Client: The target is the phage gp6-like head-tail connector protein from Eubacteriales.

Target sequence: MLTADYKFYTETYHGKMEQAEFDRMAVLSSAYLDELTMGRTSGTLTADVEERAKLAFCAVADAYLLNEQGGGIASETNDGVSVTYVAGISNSKTEGRRLYEAAALFLGPTGLLYRGVR

Starting binder: SLRDQIKKFLYGLLPDLLKKFKNHKEEARREYDEFIDSLDPKDFEGMSIDKLHHELWFYMFEFMMAFKAKLAQ

Folding the sequences together gives this model.
């Protein structure tokens, strides 16, 4: 499964997680991208596509940490909790959208996400 | 029509979906048909083709994860 190391996370992606947090989120992020791309991140990738996939990995890792810290805390510290309840959307649906948007930011141009009619 | 575009995209993904759920193909197909029929094309009006494809991929992914979780019970 595709991963990015902590050096890439800090130096290329410019992420702000500490090592221990990153190591925990990396497990979730790698599994998420594998499911989202139907295994295509484990295939042979060009260097450009691989770098974008590693950036997506980092962004999804950040989104997972935000979900862990903000899902329940968003109801306490973020006016956006009202948006979640008003829309009738659970925290899990808002959390799922957050993960997807993080991944899509980097993977959208790569063709790893959708395979529609060709 | 927009409905035809939505169906074309999502049914184009059906072979991949059935391969993923090969031990439950008939249930997966039935549930996917119902999922597609539940979509209101008005929710997708005005989107560029790229935005439409991203939204439909997200919805299909959410369907897939929900169906997978259902099978795990």

Consultant: All structures and effects on binding here are computed predictions, not measurements.

Client: The first round changes the binder's F58, on helix 3, which lies against target G96, R97 and Y100. What does F58H do?

Consultant: It is predicted to bind more weakly, so the starting design remains the template, our best so far. H58 keeps target R97 and Y100 but loses G96, and binder W57 loses target M38 and Y100. The smaller, more polar ring probably fills this site less well.

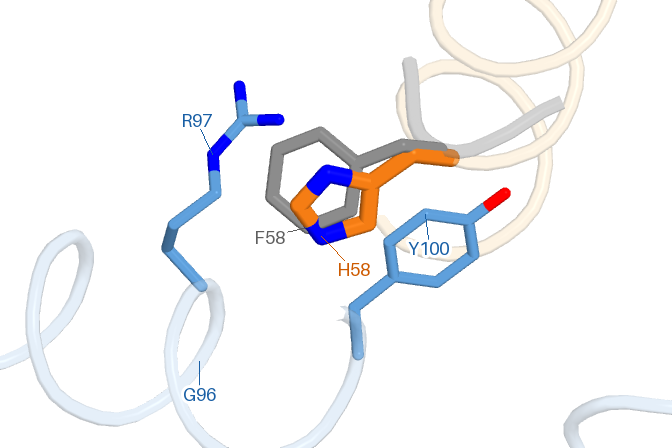
F58H beside target G96, R97 and Y100, with the old side chain gray, the new one orange and target residues blue. The close-ups each come from a single predicted structure, whose polar contacts are dashed; the text goes by what most predictions agree on, which may be fewer bonds.

Client: What about D16N with E55M? D16, on helix 1, grazes target M38. E55 forms a salt bridge with target R97, close to the like-charged E101.

Consultant: The pair is predicted to bind far more weakly and is dropped. No reliable pose emerges. Losing the salt bridge is a plausible cause, though both changes remove a charge.

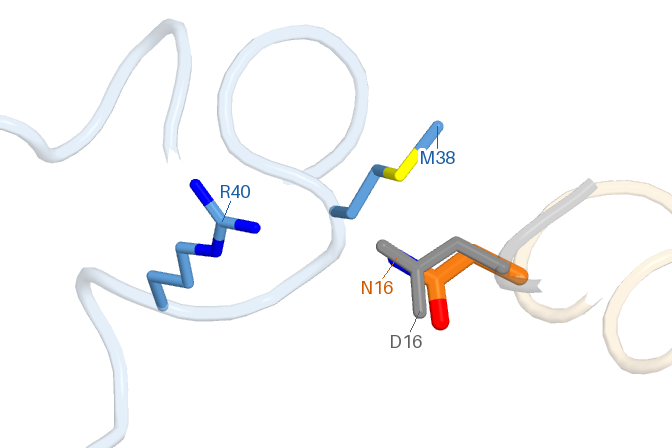
D16N near target M38 and R40.

Client: And G12M with E55Q? G12 has no lasting target contact, while E55 pairs with target R97.

Consultant: This variant is also predicted to bind far more weakly, with no dependable placement. Glutamine keeps glutamate's shape without its charge, suggesting that the charge matters, but added bulk at binder position 12 could contribute.

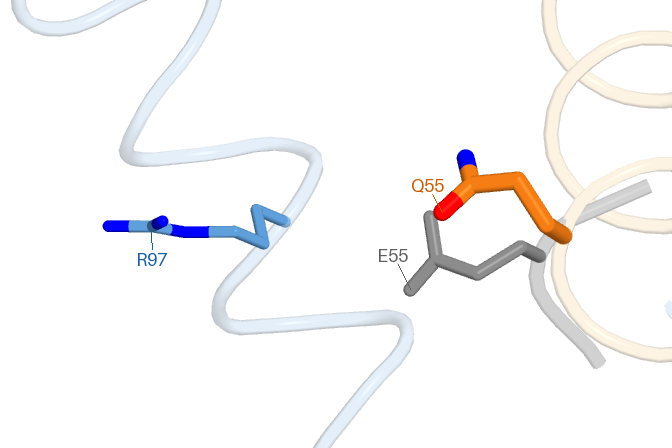
E55Q beside target R97.

Client: What if that partner of target R97 changes alone, as E55R?

Consultant: The prediction is that it binds far more weakly. R55 finds no stable partner, binder W57 loses target Y100, and binder F58 loses target R97. Replacing attraction with repulsion probably unsettles the neighboring packing.

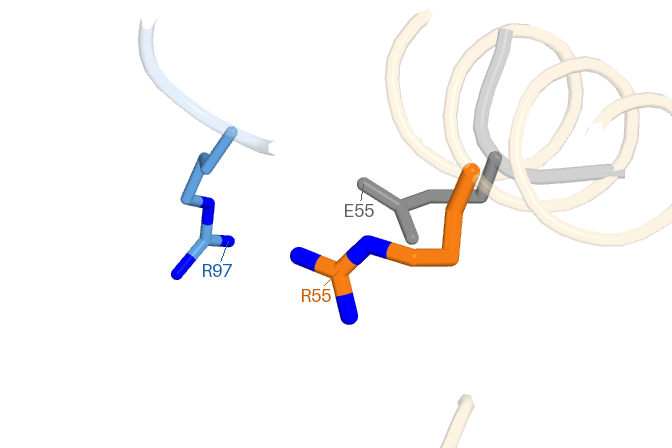
E55R with target R97.

Client: Next come D16P, K20E and F58D. D16 brushes target M38, K20 forms a salt bridge with target E35, and F58 covers target G96, R97 and Y100.

Consultant: With these, the design is predicted to bind far more weakly, and its pose is uncertain. Each is suspect: proline can disturb a helix, E20 could repel target E35, and aspartate removes an aromatic surface.

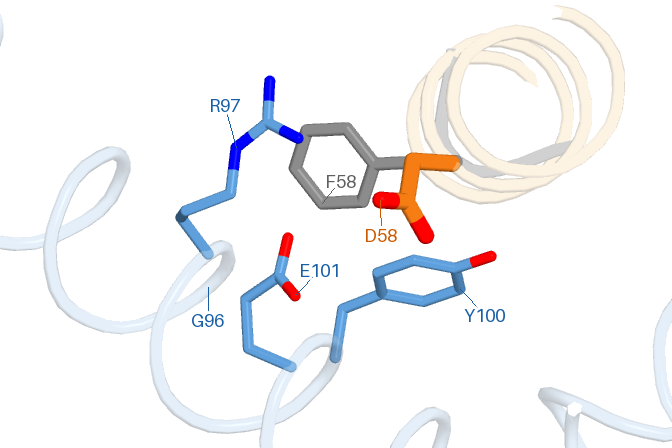
F58D laid onto the template's pose, with target G96, R97, Y100 and E101.

Client: How do D16N, D50A and E55H fare? D16 and D50 only skim target M38 and Y114, respectively, and E55 pairs with target R97.

Consultant: The combination is predicted to bind far more weakly. No convincing complex forms, which again fits a need for the acid at binder position 55, without isolating it.

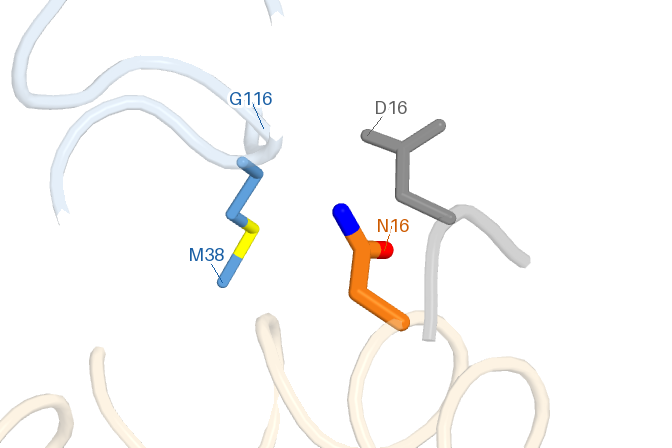
D16N near target M38 and G116.

Client: What about F9L and F61Y? F9, on helix 1, rests on target Y114, and F61, on helix 3, meets target Y32, E35 and L36.

Consultant: This design is predicted to bind far more weakly, so the template is still the start. L9 loses its target contact, Y61 keeps the same partners, and binder D16 gains a salt bridge to target R115. Either the missing ring or the added hydroxyl could be responsible.

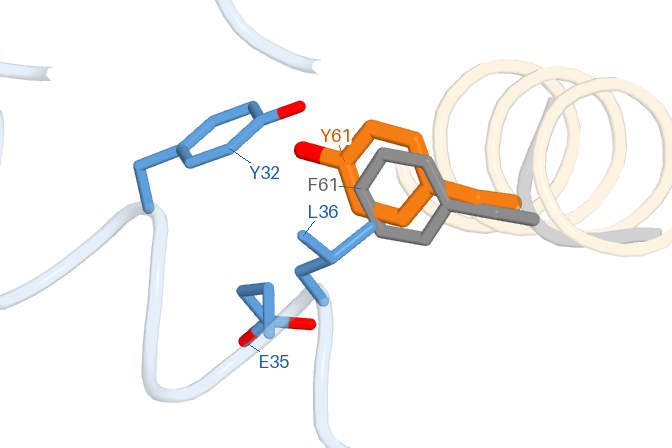
F61Y against target Y32, E35 and L36.

Client: Now W57K and F61M. W57 hydrogen-bonds to the backbone of target L36 and L113, and touches both along with M38, Y100 and Y114. F61 lies on target Y32, E35 and L36.

Consultant: The pair is predicted to bind more tightly and becomes the template. K57 keeps the backbone bonds and all the packing except target M38, while M61 keeps its predecessor's partners. Binder D16 pairs with target R40, binder M64 reaches target M38, and binder H54 shifts a hydrogen bond from target Y100 to E101. Lysine's long chain and donor tip seem able to stand in for tryptophan, but neither change can take sole credit.

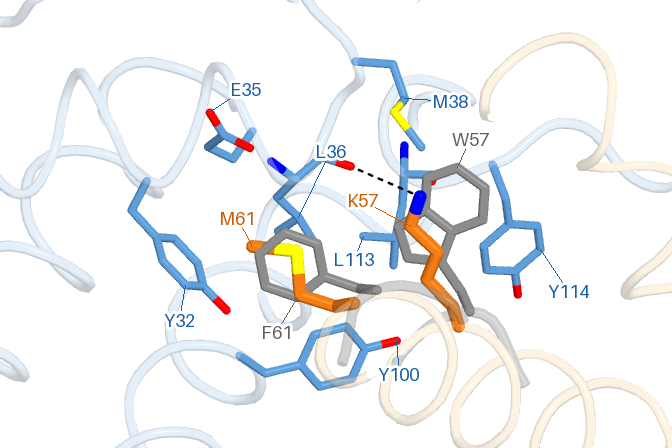
W57K and F61M among target Y32, E35, L36, M38, Y100, L113 and Y114.

Client: Then R29E, K57Y and Y59P? R29, on helix 2, has no regular target contact. K57 sits among target L36, Y100, L113 and Y114, and Y59 just grazes target R97.

Consultant: The result is predicted to bind more tightly, and all three changes enter the template. Y57 keeps the same packing and backbone bonds, while E29 and P59 make no lasting contact. A rigid ring with a hydroxyl donor may suit the pocket better, but the contacts don't establish which change helps.

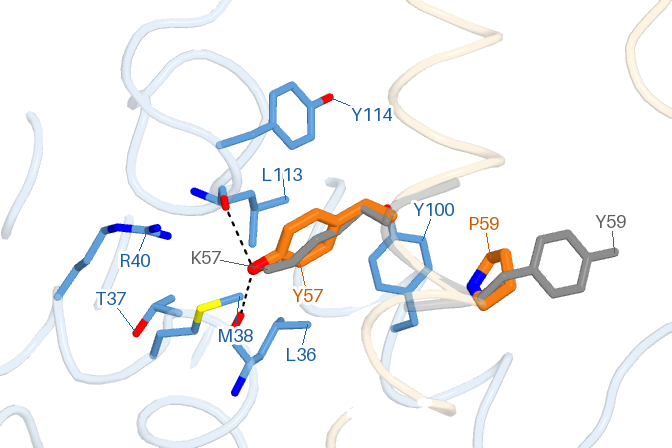
K57Y and Y59P with target L36, T37, M38, R40, Y100, L113 and Y114.

Client: What happens with E55M and K68L? E55 pairs with target R97, and K68 leans on target E35 in a salt bridge.

Consultant: The variant is predicted to bind far more weakly and is set aside. It has no trustworthy pose, plausibly because helix 3 loses its charge pairing at both ends of the interface.

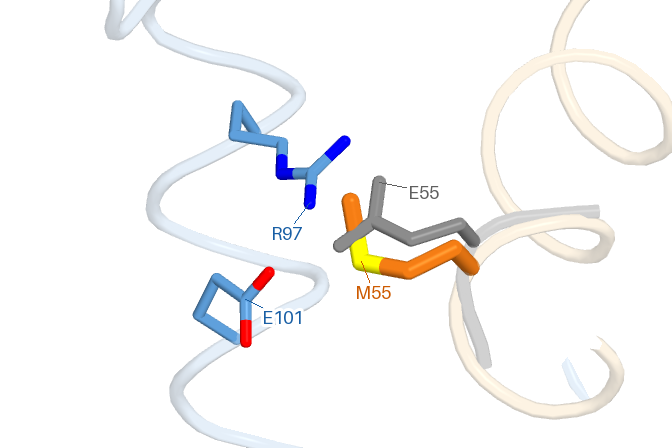
E55M laid onto the template's pose, beside target R97 and E101.

Client: And D37N, at a helix 2 position with no consistent target contact?

Consultant: Predicted binding is about the same, and the template stays. N37 doesn't engage the target either, which probably explains the indifference.

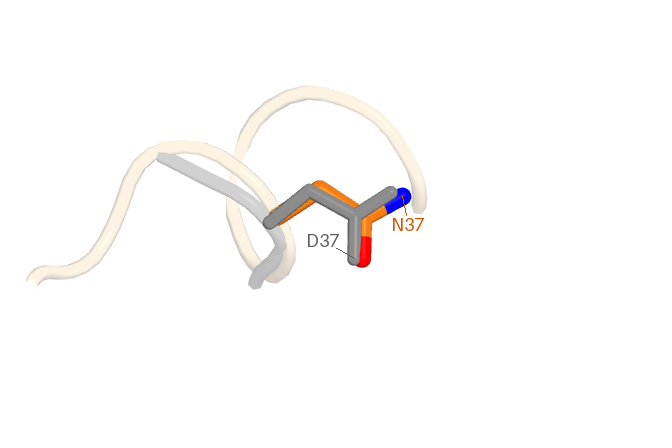
D37N, with no target residue close enough to draw.

Client: This round combines H53E, H54Q and M60F. H53 touches target Y114, H54 rests on target Y100 and hydrogen-bonds with it and E101, and M60 meets target M38.

Consultant: Together they give a design predicted to bind more weakly, so none is kept. E53 adds target G116 and a bond to the V117 backbone. Q54 gains target A104 and a backbone bond with Y114 but loses E101, and F60 stays on target M38. The lost bond or the bulkier ring may outweigh the additions.

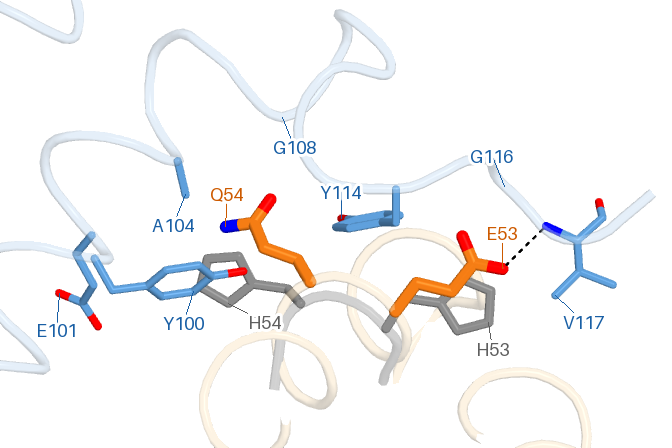
H54Q and H53E with target Y100, E101, A104, G108, Y114, G116 and V117.

Client: How about F9M, M64A and K68L? F9 contacts target Y114 and V117, M64 touches target M38, and K68 pairs with target E35.

Consultant: That design is predicted to bind far more weakly, without a settled pose. Trimming two hydrophobic side chains while removing a salt bridge probably takes away too much support.

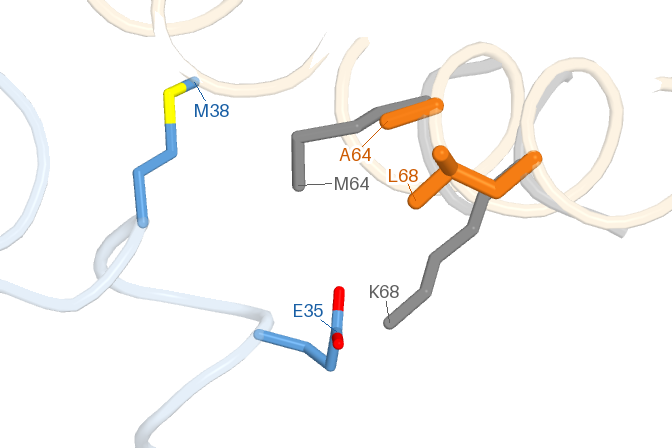
K68L and M64A laid onto the template's pose, near target E35 and M38.

Client: What does M61F do alone? M61 currently touches target Y32 and L36.

Consultant: With phenylalanine restored, the binder is predicted to bind more tightly, making this the template. F61 adds target E35 to those contacts, and binder M65 also reaches that residue. The broad ring likely covers this patch better, suggesting that the earlier W57K and F61M pair gained despite its methionine, although the background differs.

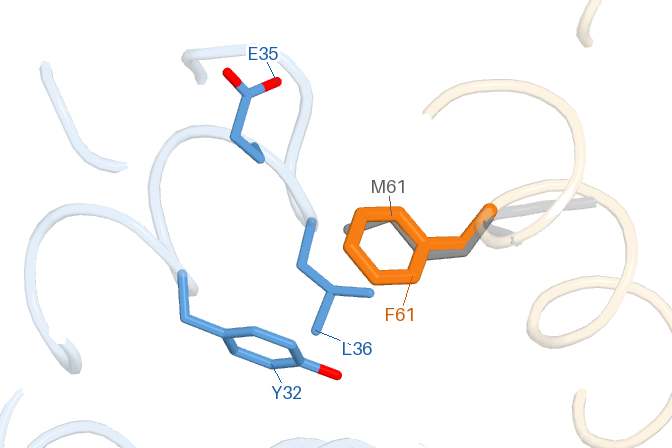
M61F against target Y32, E35 and L36.

Client: Next are F9A, Y57W and M65A. F9 lies on target Y114 and M65 on target E35. Y57 bonds to the target's L36 backbone and nestles among L36, Y100, L113 and Y114.

Consultant: This set is predicted to bind far more weakly and is discarded. A9 only brushes target R115, and A65 loses contact. W57 keeps the backbone bond but trades packing against target L36 for M38 and R115. Binder L17 and K68 also lose packing. Since the starting design accommodates tryptophan, the alanines may bear much of the blame.

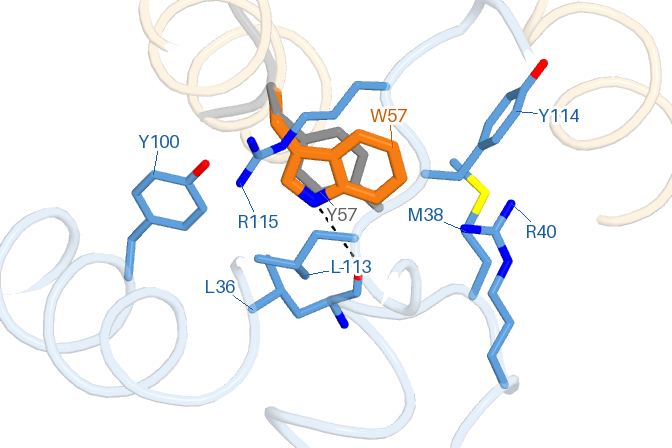
Y57W among target L36, M38, R40, Y100, L113, Y114 and R115.

Client: And D16E, where D16 has a salt bridge with target R40?

Consultant: It is predicted to bind about as tightly, so the template keeps D16. E16 makes the same bridge, suggesting that either length of acid can reach.

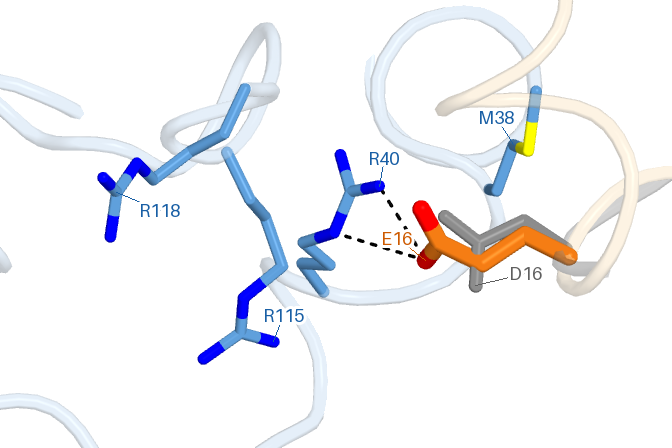
D16E near target M38, R40, R115 and R118.

Client: What about H53Q, where H53 rests against target Y114?

Consultant: Predicted binding is essentially unchanged, and H53 stays. Q53 keeps target Y114, adds G116 and bonds to the V117 backbone. Binder K8 reaches target V117, and binder D50 pairs with target R118. The contacts don't explain why these additions bring no gain.

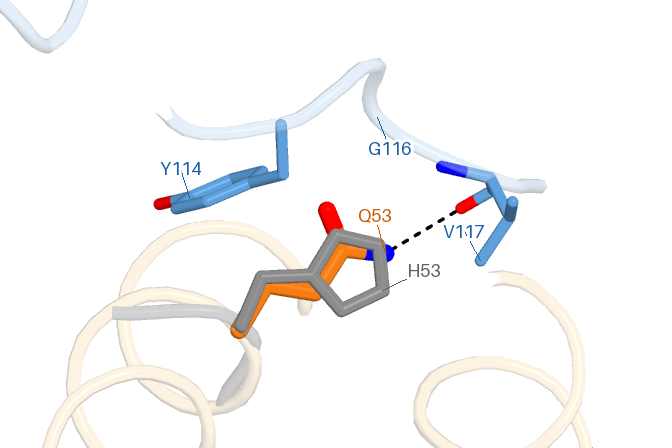
H53Q beside target Y114, G116 and V117.

Client: How do K20N, H54W and E55W turn out? K20 pairs with target E35 and E55 with target R97, while H54 hydrogen-bonds with target Y100, E101 and Y114.

Consultant: They yield a design predicted to bind far more weakly, with no reliable placement. Two salt-bridge partners disappear, and adjacent tryptophans may crowd the target's helix.

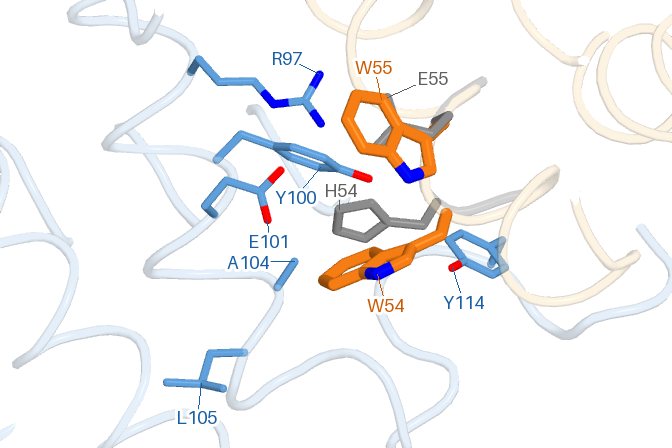
H54W and E55W laid onto the template's pose, with target R97, Y100, E101, A104, L105 and Y114.

Client: And L13Y, D16F and M65K? L13 has no persistent target contact, D16 pairs with target R40, and M65 touches target E35.

Consultant: This variant is predicted to bind far more weakly and isn't kept. Its pose is unresolved, so crowding along helix 1 and loss of the salt bridge are only possible explanations.

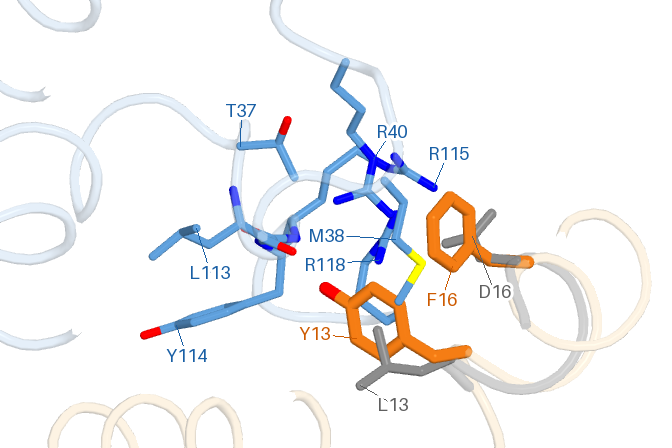
L13Y and D16F laid onto the template's pose, with target T37, M38, R40, L113, Y114, R115 and R118.

Client: Which design is best overall?

Consultant: The template left by M61F, which is predicted to bind far more tightly than the start, with a confidently modelled interface. Its net changes are R29E, W57Y and Y59P.

Final binder: SLRDQIKKFLYGLLPDLLKKFKNHKEEAEREYDEFIDSLDPKDFEGMSIDKLHHELYFPMFEFMMAFKAKLAQ

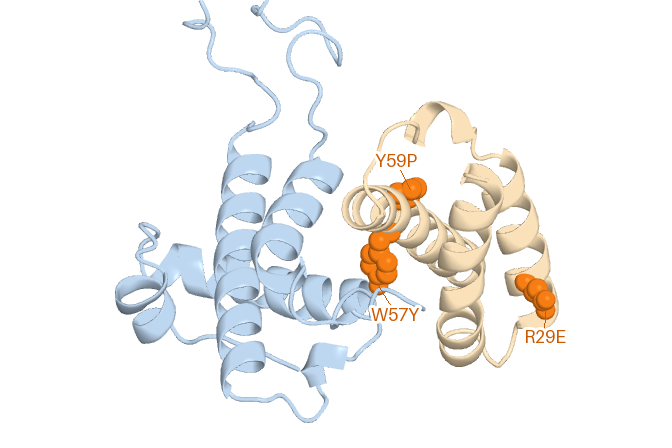
The final complex, with the target pale blue, the binder pale orange and side chains that differ from the start as orange spheres.

Client: What does this target want from a binder?

Consultant: The predictions favor an aromatic center on binder helix 3. Position 57 seems to want a side chain that both packs among target L36, Y100, L113 and Y114 and donates a hydrogen bond to the backbone, as tyrosine does. In single changes, phenylalanine beats histidine at 58 and methionine at 61. Around these, binder F9 and H53 cover target Y114, binder L17, M60 and M64 surround target M38, and binder M65 rests on target E35, though their separate contributions are uncertain.

They also favor matching polar partners: binder E55 for target R97, binder H54 for target E101, either acid at binder position 16 for target R40, and binder K20 and K68 for target E35. The case for E55 is strongest, since every variant replacing it is predicted to bind far more weakly. The predictions argue against removing those charges, shrinking several hydrophobic contacts at once, or assuming that extra contacts around binder position 53 bring a gain.